Nanobody design against a Fretibacterium DNA methyltransferase

Target, a DNA methyltransferase from Fretibacterium (possibly a single domain of it): MRCRGSGPSSGAERGGFLKEARPTSGRVLSALFNILGSMEGLSFLDLFAGTGRVGLEALNRGAEAVVWVESVRSRAQAIERAVARAPSGETAVLGLEIRRAVAWLRKRERTFDIIFADPPYHEGWGEALLGLRGLSALLAPEGILVVEHSVREPLAIPSEWCLDTGRDYGETRLTFLGSAKKGRTTSSVKEE

Starting binder, a nanobody (VHH) of 124 residues: DVQLVESGGGLVQPGGSLRLSCAASGFLRLIRPMGWFRQAPGKEREFIGAINRRDGSTYYAVSEKGRFTISRDNSKNTLYLQMNSLRPEDTAVYYCAAQHRSNVVMSEEKVVYWGQGTLVTVSS

The site on the target takes in the end of a helix (N34 to L36), the loop after it (G37 to E40), another loop (P141 to G143) and nearby strands. The strands supply hydrophobic L42, I114, I144 and F176, and acidic D113 and D164. Residues are numbered sequentially along each chain, without an antibody numbering scheme.

All structures and binding effects here are computed, and none comes from an experiment. Each step edits the parent sequence, meaning the best design so far, and is compared with it.

The first step, H100N in CDR3, is predicted to be tolerated, with about no change in binding. Binder H100 hydrogen-bonds to the backbone of target S38 and E40 and lies against S38, M39 and L42. Asparagine keeps the hydrogen bonds and the L42 contact, which suggests that a smaller polar side chain can do the essential work. A backbone hydrogen bond between binder D1 and target I35 disappears. The parent sequence keeps H100.

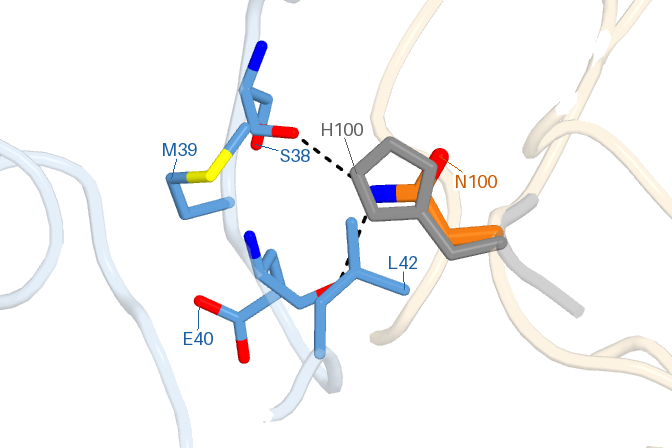
H100N beside target S38, M39, E40 and L42, with the old side chain in gray, the new one in orange and target residues in blue. Each close-up shows one of several predicted models, with close polar atoms joined by dashes; a bond that most other predictions lack is treated as absent in the text.

R29Y, in CDR1, is predicted to bind far worse. The arginine forms a salt bridge with target D164, rests against E142 and hydrogen-bonds to the backbone of E142 and G143. With tyrosine, the calculation finds no reliable placement for the binder. A neutral ring probably cannot replace a long, positively charged hydrogen-bond donor in this acidic patch, and R29 stays.

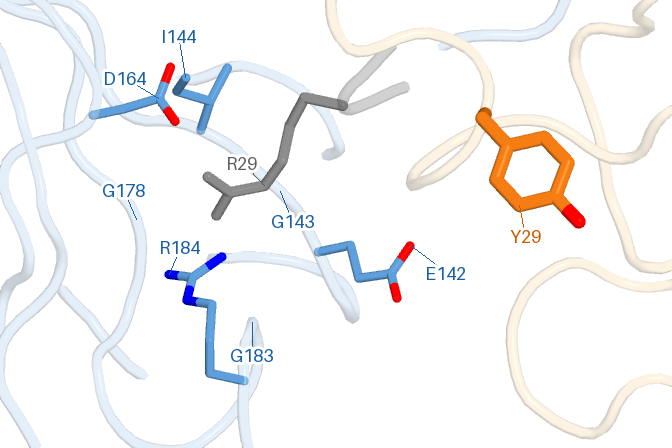
R29Y overlaid on the parent pose, near target E142, G143, I144 and D164.

The CDR1 edit R32M is strongly disfavored by the calculation. Binder R32 only grazes target P141, yet the methionine variant has no convincing binding mode and is dropped. That light contact does not explain so large an effect, though losing a positive charge near an acidic surface may contribute.

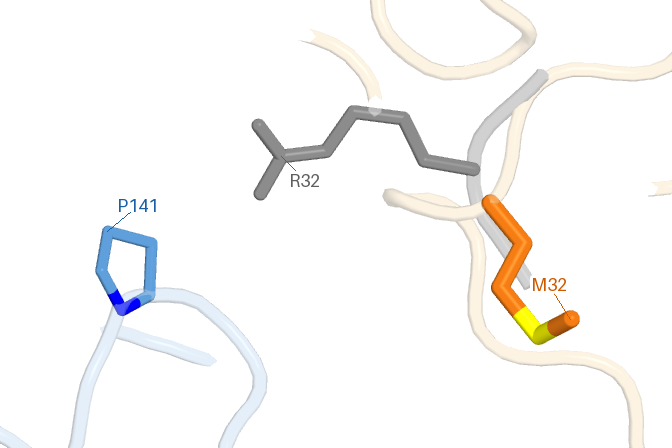
R32M overlaid on the parent pose, next to target P141.

F27I gives a poorer predicted binder. F27, in CDR1, sits against a hydrophobic patch made of target I35, L36, I144 and F176. The variant's position on the target is uncertain, but isoleucine, though also hydrophobic, plausibly lacks the reach and flat surface to cover this patch. F27 is retained.

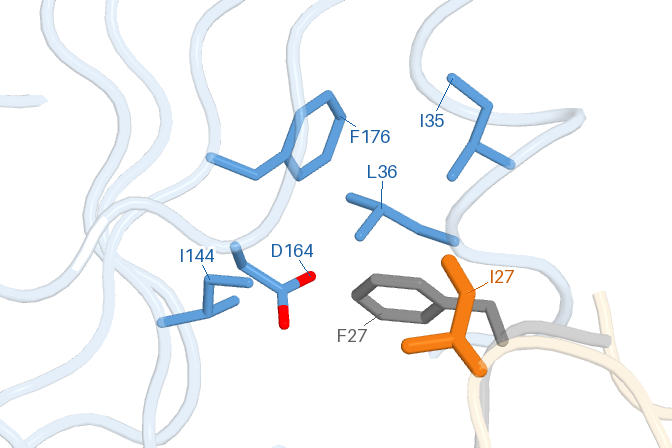
F27I overlaid on the parent pose, among target I35, L36, I144 and F176.

With R101N in CDR3, predicted binding is about the same. The arginine makes a salt bridge with target D113 and meets P141 through packing and a hydrogen bond to its backbone. Asparagine has no lasting contact, and binder H100 also loses its hydrogen bond to target S38. The arginine's interactions thus seem to bring little net benefit, but the edit offers no gain and is not adopted.

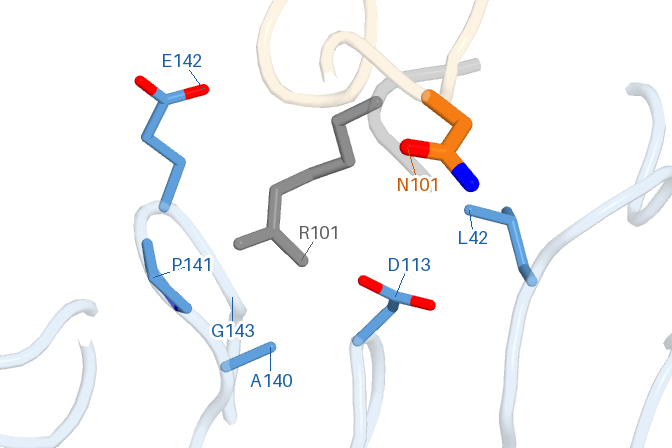
R101N with target L42, D113 and the stretch from A140 to G143.

Back in CDR1, F27R is predicted to bind much worse. The ring that covers target I35, L36, I144 and F176 is gone, and the model gives the variant no trustworthy position. Putting a charge against this hydrophobic patch is probably costly, which would fit a larger loss than with isoleucine. The parent sequence keeps F27.

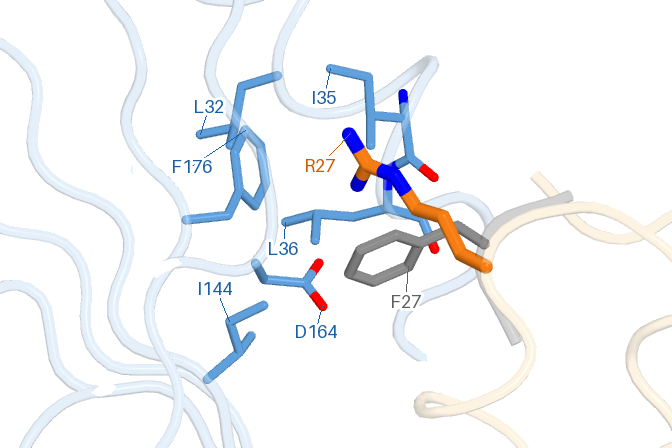
F27R overlaid on the parent pose, among target L32, I35, L36, I144, D164 and F176.

In CDR3, S102T is predicted to be neutral. Serine hydrogen-bonds to the backbone of target G41, whereas threonine only brushes G41, L42 and D113, and binder V112 loses its contact with target S38. The serine's bond appears dispensable, perhaps because water can satisfy the same groups. The parent sequence is unchanged.

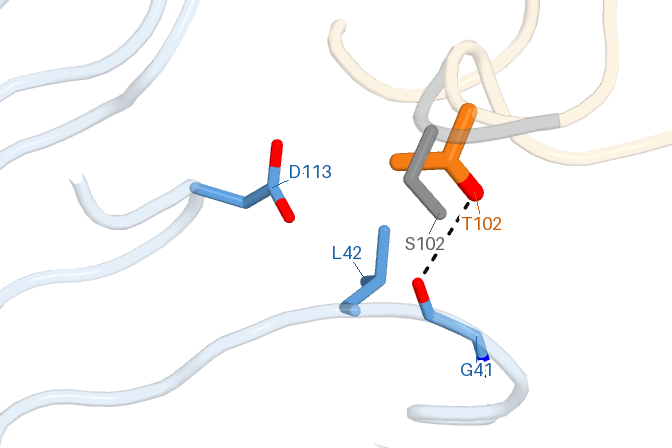
S102T beside target G41, L42 and D113.

H100V is predicted to be very damaging. No dependable complex emerges to replace the one in which histidine engages target S38, M39, E40 and L42. Since asparagine is tolerated here, a likely reason is that valine's branched, nonpolar side chain cannot hydrogen-bond to the target loop. H100 stays.

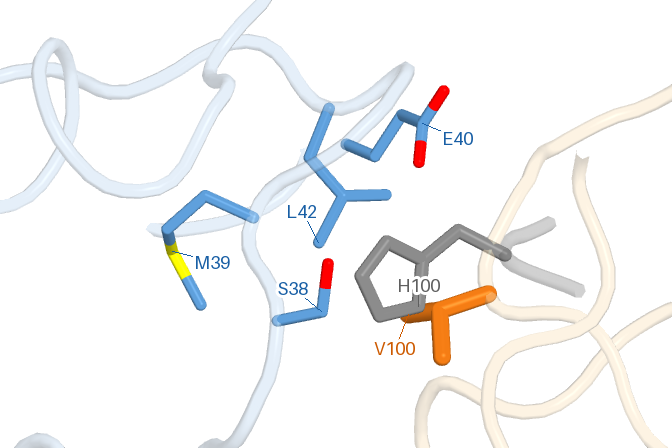
H100V with target S38, M39, E40 and L42.

R29L is heavily disfavored by the calculation. Leucine can supply neither the salt bridge to target D164 nor side-chain hydrogen bonds to the backbone of E142 and G143, and the variant cannot be placed with confidence. An aromatic and an aliphatic replacement fare alike, suggesting that bulk is no substitute for arginine's charged end. The edit is discarded.

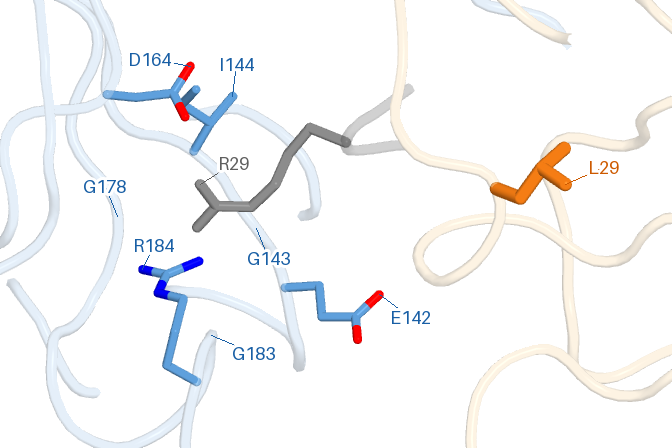
R29L overlaid on the parent pose, near target E142, G143, I144 and D164.

R32K is predicted to bind better. Where arginine skims target P141, lysine packs against E142, while binder V112 gives up its contact with target S38. Unlike methionine, lysine preserves the positive charge, and its slimmer end may settle more easily beside this loop in the present sequence. R32K enters the parent sequence.

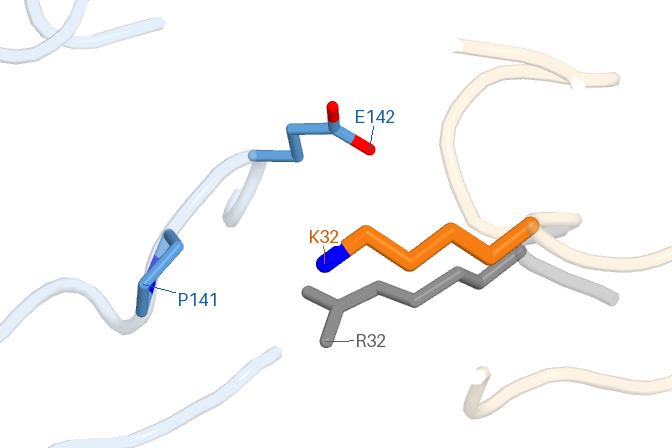
R32K next to target P141 and E142.

P33V, at the adjacent CDR1 position, is favored by the calculation. Neither proline nor valine holds a contact with the target, so direct interactions do not explain the gain. Removing proline's backbone constraint may let the loop sit differently, and in the resulting model binder K32 forms a salt bridge with target D113. The parent sequence now carries R32K+P33V.

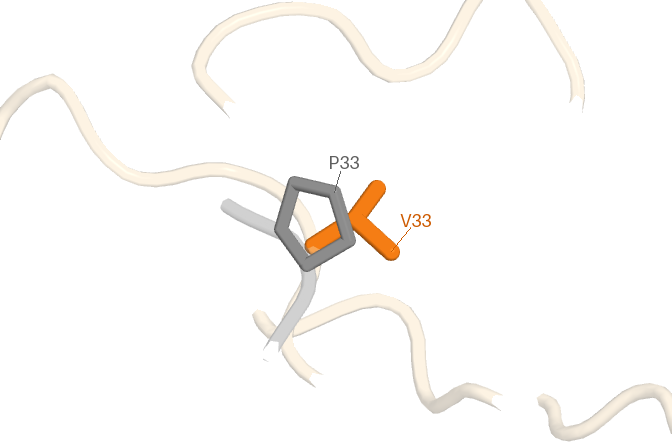
P33V, with no target residue close enough to be drawn.

The reversal K32R leaves predicted binding essentially level. Arginine keeps lysine's salt bridge with target D113, adds a hydrogen bond to the P141 backbone and leans on E142. Binder R29 also gains a salt bridge with target E142. The added contacts bring no clear advantage, and with V33 present either positive residue seems to serve. K32 remains.

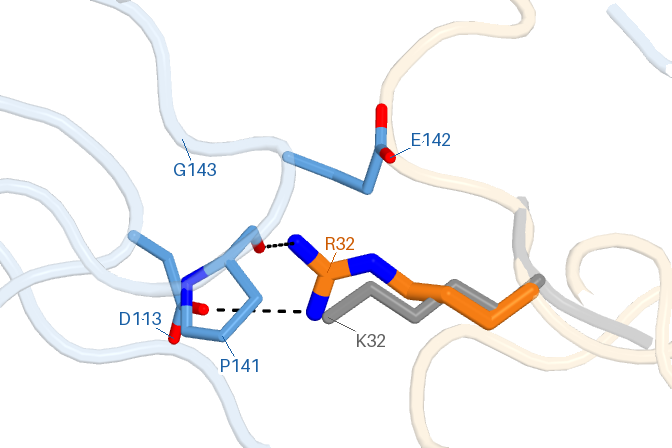
K32R with target D113, P141, E142 and G143.

Y113L, in the binder's CDR3, is predicted to bind worse. Y113 hydrogen-bonds to the backbone of target S38, while leucine makes no persistent contact. Binder D1 also loses its backbone bond to target I35, and binder H100 trades packing against target S38 and M39 for E40. The tyrosine may help seat this whole edge of the interface, and it is kept.

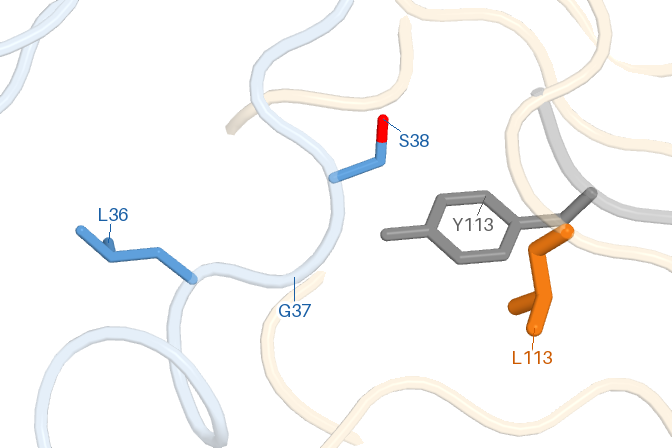
Binder edit Y113L beside target L36, G37 and S38.

R101T is predicted to be advantageous. In the current parent sequence, R101 pairs with target E64, and its earlier partner, target D113, is engaged by binder K32. Threonine has no stable target contact, so the contacts leave the improvement unexplained. A short, branched residue may suit the shape of CDR3, but the neutral R101N belongs to a different parent sequence, so the two cannot be compared directly. The parent sequence becomes R32K+P33V+R101T.

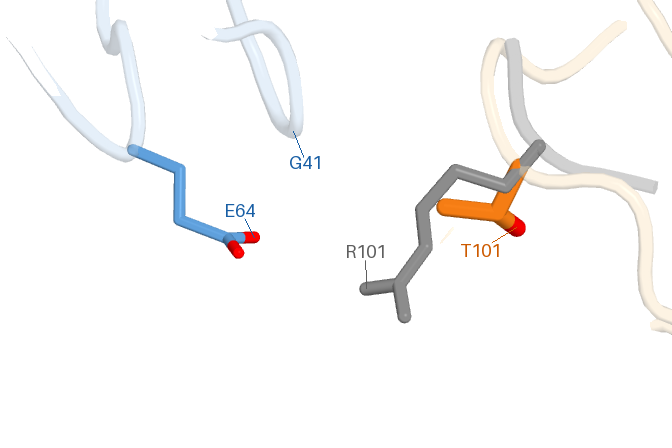
R101T with target G41 and E64.

K32I yields a much poorer predicted binder. The salt bridge with target D113 gives way to packing against E142. Binder R54 also comes to rest on target E142, and binder R29 loses touch with target I144. Taken with the methionine result, this points to a need for positive charge at position 32 that hydrophobic contact does not meet. The edit is not carried forward.

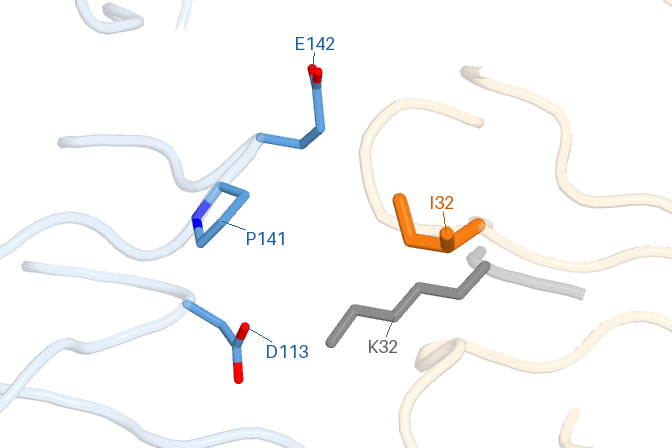
K32I with target D113, P141 and E142.

L30I, also in CDR1, is predicted to be severely damaging. Leucine lies against both target L42 and I114, whereas isoleucine reaches only L42. Binder R29 gains a salt bridge with target E142 but no longer touches I144. Leucine and isoleucine differ only in where they branch, so shape probably matters here as well as hydrophobicity. L30 stays.

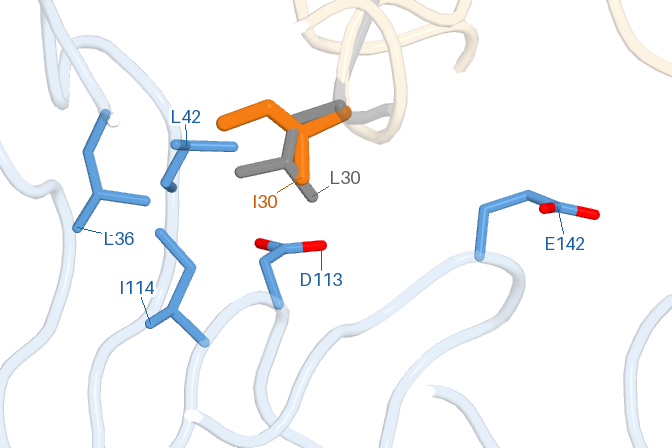
L30I among target L36, L42, D113, I114 and E142.

The best design overall is R32K+P33V+R101T. It is predicted to bind far better than the starting nanobody, and its interface is modelled with moderate confidence.

Final binder: DVQLVESGGGLVQPGGSLRLSCAASGFLRLIKVMGWFRQAPGKEREFIGAINRRDGSTYYAVSEKGRFTISRDNSKNTLYLQMNSLRPEDTAVYYCAAQHTSNVVMSEEKVVYWGQGTLVTVSS

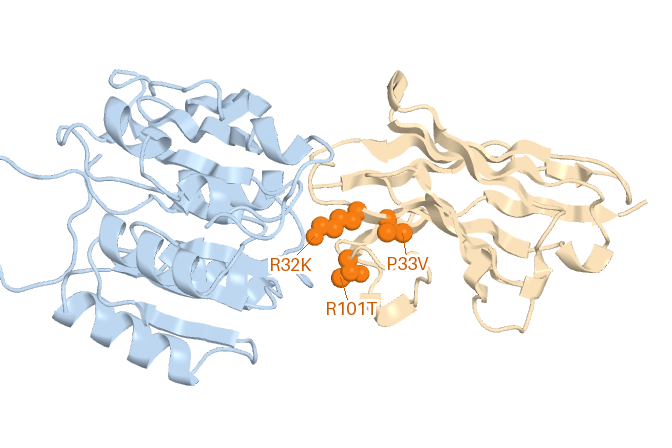
The whole final complex, with the target in pale blue, the binder in pale orange and the side chains changed by R32K+P33V+R101T as orange spheres.

Against this target, the predictions favor a CDR1 that combines closely fitted hydrophobic residues with positive charges. Binder position 27 does best with an aromatic ring over target I35, L36 and F176, and position 30 with leucine against target L42 and I114. Position 29 favors arginine, which reaches target D164 and the backbone of E142 and G143, and position 32 favors lysine or arginine near target D113. In CDR3, the calculation prefers side chains that can hydrogen-bond to the backbone of the target's S38 to E40 stretch: histidine or asparagine at binder position 100, and tyrosine at binder position 113. Binder V33 and T101 are favored despite making no lasting contact with the target. The changes predicted to hurt are removing the charge at binder position 29 or 32, introducing one at 27, using isoleucine at 27 or 30, and placing an aliphatic side chain at 100 or 113.